Engineer: The target is a ParE-like toxin domain-containing protein from Aeromonas.

Target sequence: MRGLMDNTTKGNAMDGFRCIGRIPAAIQEKAASLLTSQRPRRLTHCRADVIDVGLRYRLFRPLKSREFQLMTHERYNTAVSRNRR

Starting nanobody, numbered sequentially along the chain: EVQLVESGGGLVEAGGSLRLSCVASGLTSGTLIMAWFRQVPGQEREFVSHIRLSDGSTYYADSVKGRFTISRDNAKNAMYLQMNELKPDDTAVYYCAAGKSLEDEFGQPVVKSFWGQGTQVTVSS

A model of the two together, with the target as the first chain:
């Protein structure tokens, strides 16, 4: 563990992401790249953040979660439908 | 046991250059990206640059584009940040980070971040 447990590292060192289902290694790498460099898009009808990973994949994080989930866009559509408010 | 050690920070005059190094251990398989971030006390950590390990492609924050260059030496398991045309606004603690694919308790891939201790860069006017 780094020395102090204050805000300098923990607050900015976002958790990575968890893969939902089988995700190709190249897509995992692209997702990691995008997660470091892009601001997530906030979904108006679903309390969640999203990053597009090409056309067929999504990084999805409900606002209550601290962790992004990397999934196919088909699973993302299902997750969005279930998370609507 | 991933360990990242930054070096190369110091005091430099505006317009000068510095080269930061990050030497990694425990980053054998599964490492997807390595990155530089920086932080000024009281502010959120800021993305500076990253490099994808599969093909060496690079990405930069707009504030450093054209002045900073990220590179990697696979043989030494090291990453570098060449910082040219330094400005007082570049003053910060610079952190090396890596994103590595691991398995969770169910055998599913998870990508986690690992961080170094940081190196201070101070740019005087």
């Amino acid at each position: 563990m780094r020395g102090l447990m204050d805000n300098t590292t923990k607050g900015n060192a976002m958790d990575g992401f968890r893969c939902i289902g089988r995700i190709p290694a190249a897509i995992q790498e692209k997702a990691a790249s995008l997660l470091t460099s892009q601001r997530p898009r906030r979904l108006t009808h679903c309390r969640a953040d999203v990053i597009d990973v090409g056309l067929r994949y999504r990084l999805f994080r409900p606002l209550k979660s601290r962790e992004f989930q990397l999934m196919t866009h088909e699973r993302y559509n299902t997750a969005v439908s279930r998370n609507r408010r | 046991e991933v360990q990242l050690v930054e070096s190369g920070g110091g005091l430099v005059e505006a317009g000068g250059s510095l080269r930061l190094s990050c030497v990694a251990s425990g980053l054998t398989s599964g490492t997807l990206i390595m990155a530089w971030f920086r932080q000024v006390p009281g502010q959120e950590r800021e993305f500076v640059s990253h490099i994808r390990l599969s093909d060496g492609s690079t990405y930069y924050a707009d504030s450093v584009k054209g002045r900073f260059t990220i590179s990697r030496d696979n043989a030494k398991n090291a990453m570098y940040l060449q910082m040219n045309e330094l400005k007082p606004d570049d003053t910060a603690v610079y952190y090396c980070a890596a994103g590595k694919s691991l398995e969770d308790e169910f055998g599913q891939p998870v990508v986690k971040s690992f961080w170094g201790q940081g190196t201070q860069v101070t740019v005087s006017s």

Analyst: All structures and binding outcomes here are computed predictions, not measurements.

Engineer: The binder's His50, in CDR2, hydrogen-bonds to target Ser33 and Thr36. Is p.His50Leu likely to harm binding?

Analyst: No, it likely helps, and this design becomes the parent. Leucine rests against both residues, and binder Pro109 gains contact with target Gln28. Nonpolar packing may make up for the lost hydrogen bonds in this setting.

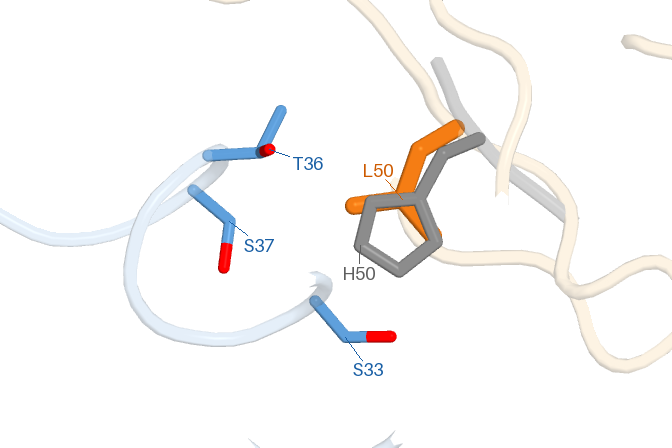
The p.His50Leu edit, old side chain gray and new orange, with target Ser33, Thr36 and Ser37 in blue. The close-ups each come from a single predicted structure, whose polar contacts are dashed; a bond that most other predictions lack is treated as absent in the text.

Engineer: Ile33 in CDR1 lies against the target's helical Ala32, Ser33 and Thr36. Following p.Ile33Phe, how does the binder compare with the parent?

Analyst: It is predicted to bind far worse. No reliable pose emerges, but the ring may be too bulky to fit against the helix.

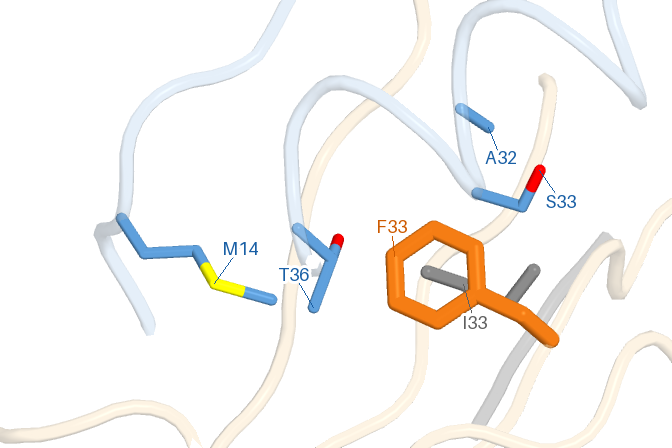
The p.Ile33Phe edit with target Met14, Ala32, Ser33 and Thr36.

Engineer: CDR2's Arg52 contacts target Glu29 and hydrogen-bonds to Ser33, while CDR3's Gln108 grazes target Cys19 and Gly21. Should p.Arg52His with p.Gln108Tyr be avoided?

Analyst: Yes, predicted binding drops sharply, leaving no trustworthy pose. Losing a long, positive side chain beside target Glu29 could matter, but neither edit can be blamed alone.

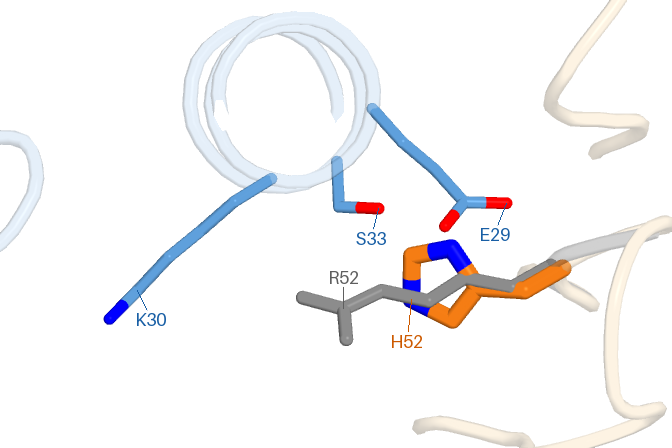
The p.Arg52His edit, overlaid on the parent's pose, with target Glu29, Lys30 and Ser33.

Engineer: Ser113 in CDR3 hydrogen-bonds to the backbone of target Asp15. How would you describe the impact of p.Ser113Phe?

Analyst: Positive, most likely, and the edit is carried forward. The ring settles against target Gly16 and Ala32, and burying that surface probably outweighs the lost bond.

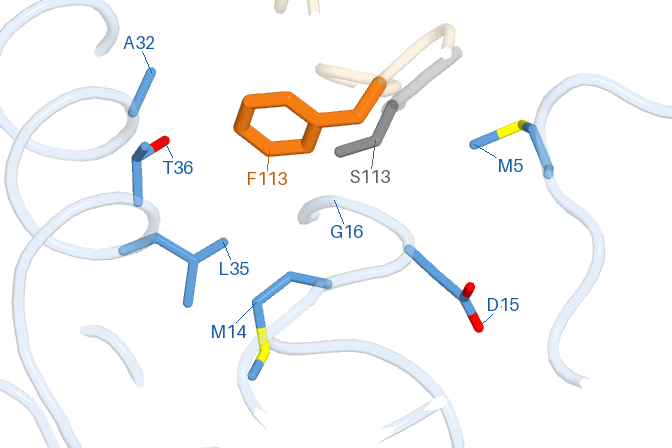
The p.Ser113Phe edit with target residues including Asp15, Gly16 and Ala32.

Engineer: CDR2's Ser54 hydrogen-bonds to target Glu29, and CDR3's Asp104 forms a salt bridge with target Arg18. Could p.Ser54Glu with p.Asp104Asn boost binding?

Analyst: No, they likely reduce it. Glu54 keeps a backbone hydrogen bond but brings negative charge beside target Glu29, while Asn104 gives up the salt bridge. Either change could be responsible.

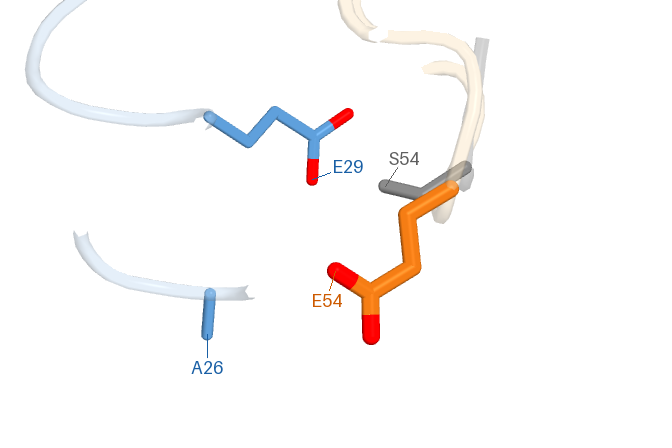
The p.Ser54Glu edit with target Ala26 and Glu29.

Engineer: Val111 in CDR3 sits against target Phe17, their backbones hydrogen-bonded. Is p.Val111Met likely to be harmful?

Analyst: Yes, predicted binding weakens. Methionine keeps those contacts and reaches target Ala32, but binder Ile33 loses target Ser33, and binder Ser101 loses its bond to target Gln28. The longer side chain may nudge its neighbors away.

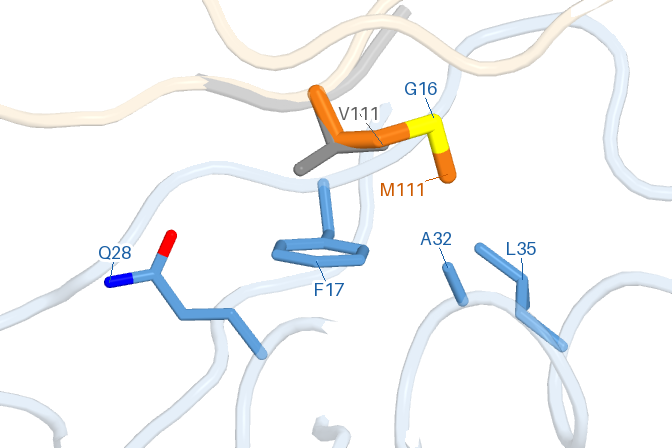
The p.Val111Met edit with target residues including Phe17, Gln28 and Ala32.

Engineer: In the parent, CDR3's Ser101 still hydrogen-bonds to target Gln28. How does the binder compare after p.Ser101Ala?

Analyst: It is expected to bind comparably, so the parent stays. Alanine only brushes Gln28, suggesting that the bond contributes little.

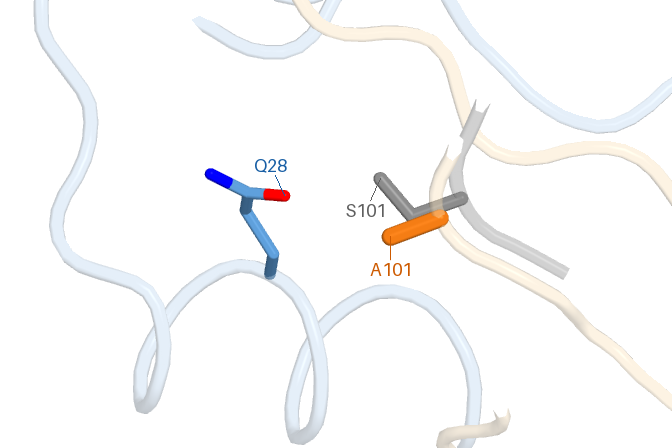
The p.Ser101Ala edit with target Gln28.

Engineer: Binder Ile33 and Leu50 both contact target Ser33 and Thr36, and Ile33 also meets target Ala32. Should p.Ile33Val with p.Leu50His be avoided?

Analyst: No, predicted binding improves, making this the parent. Val33 keeps only target Ala32, while the restored His50 hydrogen-bonds to target Thr36 and the Ser33 backbone. Binder Ala35, Phe37 and Tyr59 gain target Thr36, Met14 and Ser37, respectively. Since leucine is favored alongside Ile33, the smaller valine may let histidine and the helix settle differently.

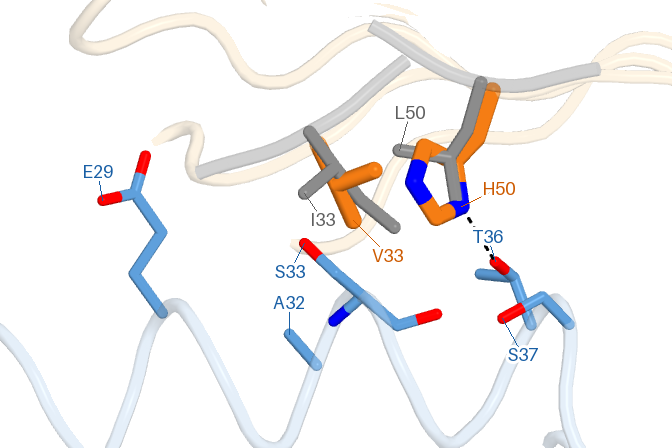
The p.Ile33Val and p.Leu50His edits with target residues including Ala32, Ser33 and Thr36.

Engineer: Binder Val111 pairs with target Phe17, and binder Phe113 now covers target Met14, Gly16, Ala32 and Thr36. What is the impact of p.Val111Phe with p.Phe113Leu?

Analyst: Negative, most likely. Phe111 adds target Ala32 and Leu35, and Leu113 bonds to the backbone of target Asp15. However, the pose shifts, and CDR1 loses contacts with target Glu29, Ala32 and Thr36. Moving the bulk may pry CDR1 off the helix.

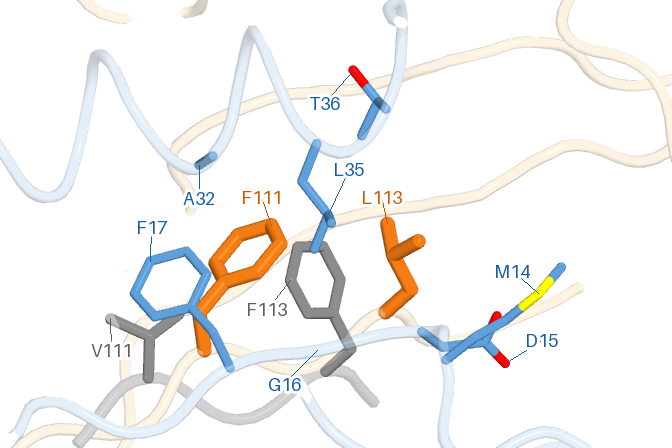
The p.Val111Phe and p.Phe113Leu edits with target residues including Asp15, Phe17 and Ala32.

Engineer: Gly99 in CDR3 has no consistent target contact. Could p.Gly99Ala boost binding?

Analyst: No, binding likely stays level. The methyl group skims target Ala32, which binder Phe113 loses, and other small gains and losses seem to cancel.

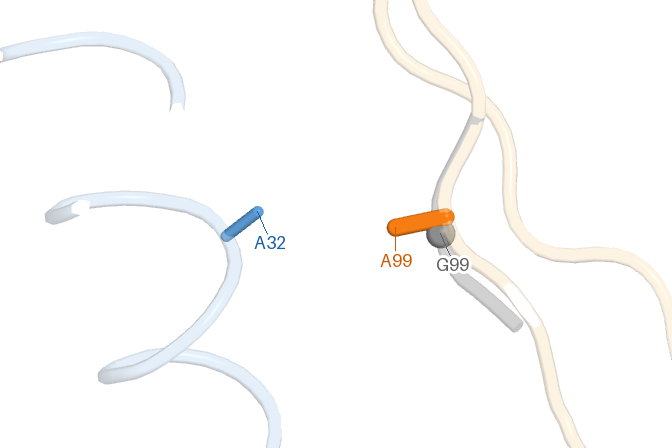
The p.Gly99Ala edit with target Ala32.

Engineer: Is p.Phe113Leu alone likely to be harmful, given the ring's contacts with target Met14, Gly16, Ala32 and Thr36?

Analyst: Yes, it likely weakens binding. Leucine keeps target Met14 and gains packing and a backbone bond with Asp15, but leaves the helix. The ring probably matters because it spans both loop and helix.

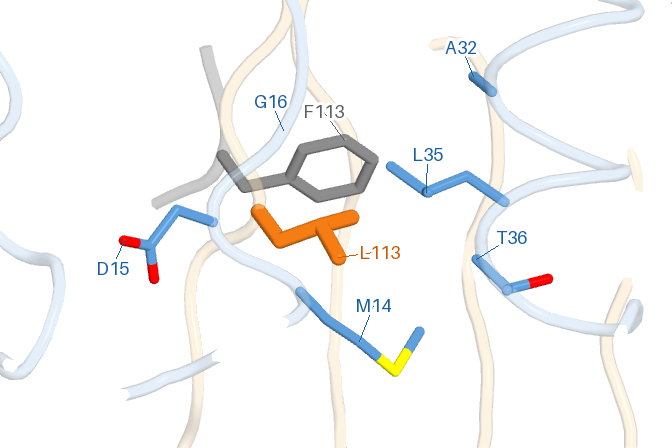
The p.Phe113Leu edit with target residues including Met14, Asp15, Ala32 and Thr36.

Engineer: Binder Val33 touches target Ala32, and CDR2's Tyr59 touches target Ser37. Following p.Val33Lys and p.Tyr59Phe, how does the design compare?

Analyst: It is predicted to bind far worse than the parent. Lys33 hydrogen-bonds to target Ser33, but binder His50 loses its bond there, Phe59 makes no lasting contact, and CDR1 packing thins. Burying a long, charged side chain is a plausible cause, though the missing hydroxyl could contribute.

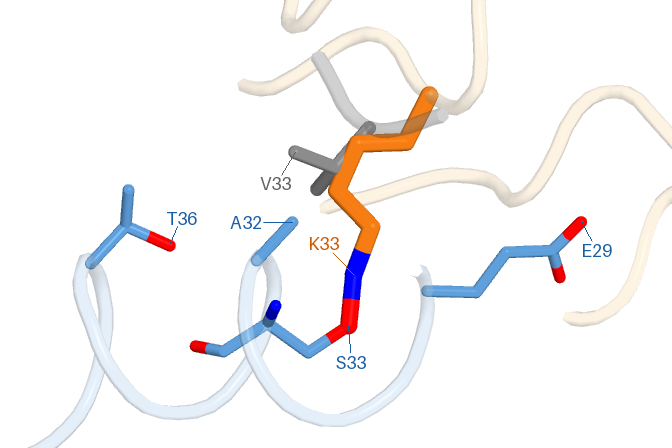
The p.Val33Lys edit with target Glu29, Ala32, Ser33 and Thr36.

Engineer: Binder Gln108 just reaches target Gly21. Should p.Gln108Arg be avoided?

Analyst: Not necessarily; it is predicted to be neutral. Arginine approaches the similarly charged target Arg18, and binder Phe37 loses target Met14. Solvent may soften the repulsion at this edge.

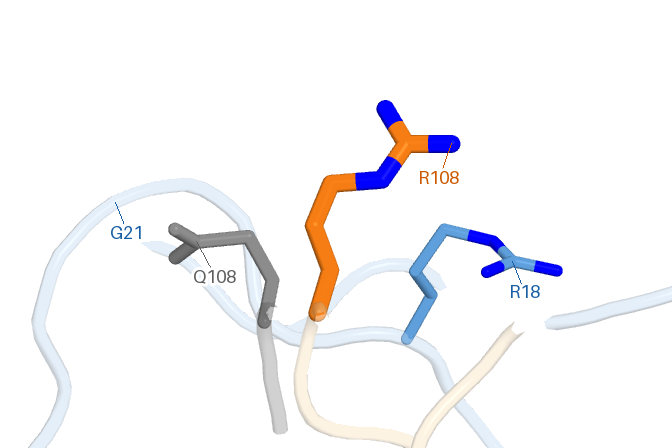
The p.Gln108Arg edit with target Arg18 and Gly21.

Engineer: Phe106 in CDR3 makes no stable target contact. How would you describe the impact of p.Phe106Tyr?

Analyst: Negligible, most likely. Tyrosine makes none either, so its hydroxyl presumably finds no partner on the target.

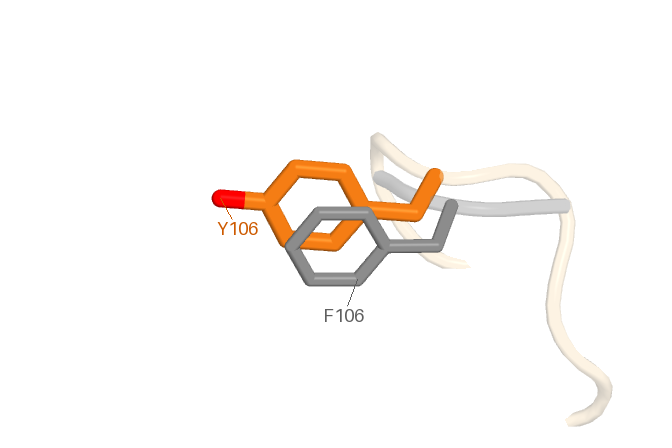
The p.Phe106Tyr edit, with no target residue near enough to draw.

Engineer: Val110 in CDR3 leans on target Arg18. Could p.Val110Tyr strengthen binding?

Analyst: No, binding likely stays level. Tyrosine meets the same arginine, and its extra bulk apparently adds nothing useful.

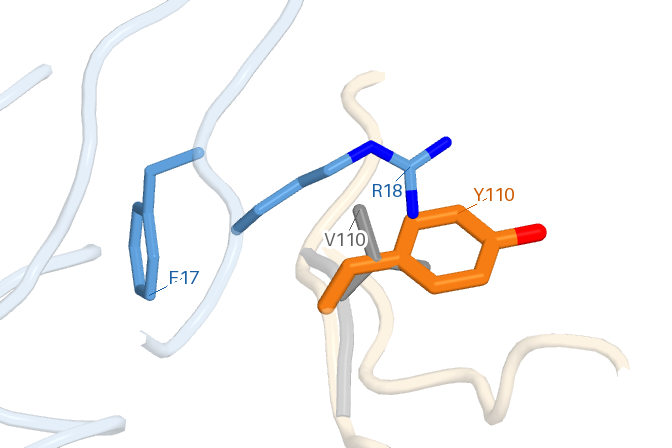
The p.Val110Tyr edit with target Phe17 and Arg18.

Engineer: Is p.Val110Gly, at that same contact with target Arg18, likely to be harmful?

Analyst: No, it is likely neutral. Glycine only grazes the target strand, and binder Asp104 loses its salt bridge. Binder Val33 and Val111 gain target Thr36 and Ala32, respectively, which may compensate.

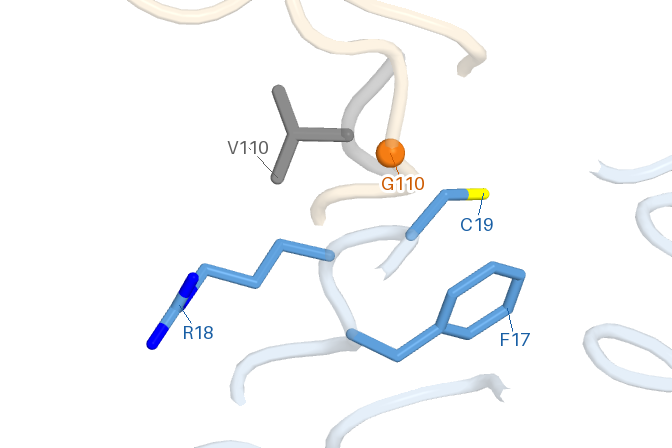
The p.Val110Gly edit with target Phe17, Arg18 and Cys19.

Engineer: In CDR3, Lys100 has no regular target contact, while Pro109 rests on target Cys19 and bonds to its backbone. How does the binder compare after p.Lys100Arg with p.Pro109Asn?

Analyst: Its predicted binding is comparable to the parent's. Arg100 remains unengaged. Asn109 keeps the Cys19 contacts and adds target Gln28, to which binder Ser101 bonds again. The backbone pairing probably matters more than the side chain here.

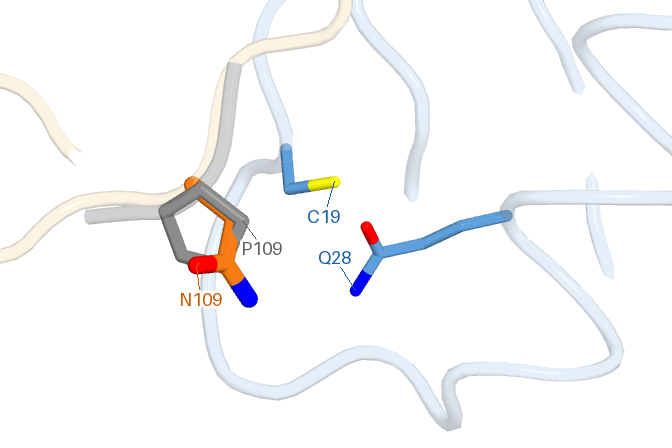
The p.Pro109Asn edit with target Cys19 and Gln28.

Engineer: Which design is best overall?

Analyst: The current parent, which carries p.Ile33Val and p.Ser113Phe, with His50 restored. It is predicted to bind far better than the starting nanobody, with a confidently modelled interface.

Final sequence: EVQLVESGGGLVEAGGSLRLSCVASGLTSGTLVMAWFRQVPGQEREFVSHIRLSDGSTYYADSVKGRFTISRDNAKNAMYLQMNELKPDDTAVYYCAAGKSLEDEFGQPVVKFFWGQGTQVTVSS

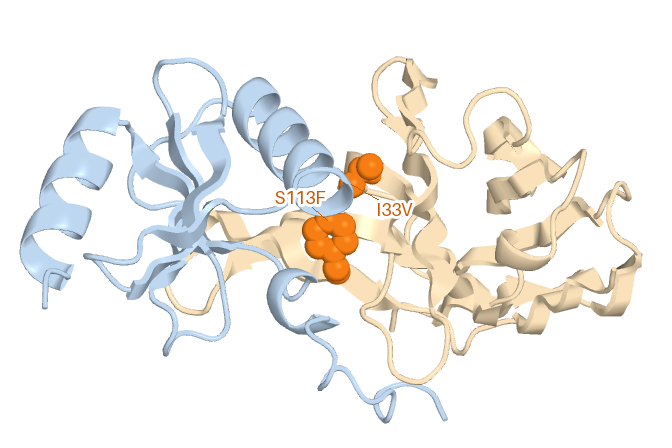
The final complex, target pale blue and binder pale orange, with side chains that differ from the start as orange spheres.

Engineer: What does this target want from a binder?

Analyst: The predictions favor a close fit against the target helix from Gln28 to Ser37. On the binder, that means a small, nonpolar Val33 paired with a hydrogen-bonding His50, supported by Leu32, Phe37, Phe47, Arg52, Ser54 and Tyr59. An aromatic Phe113 bridges that helix and the target loop around Met14.

Along the target strand, binder positions 109 and 111 supply backbone hydrogen bonds, with compact valine preferred at 111. The binder's acidic Asp104 and Glu105 meet target Arg18, although the Asp104 bridge appears dispensable in some settings. Binder positions 99, 100, 101, 106 and 110 tolerate the edits tried, without predicted gain.

The predictions argue against extra bulk at binder positions 33 and 111, and against losing the ring at 113. Less certainly, because the edits come in pairs, they also discourage lysine at 33, replacing Arg52, and placing negative charge beside target Glu29.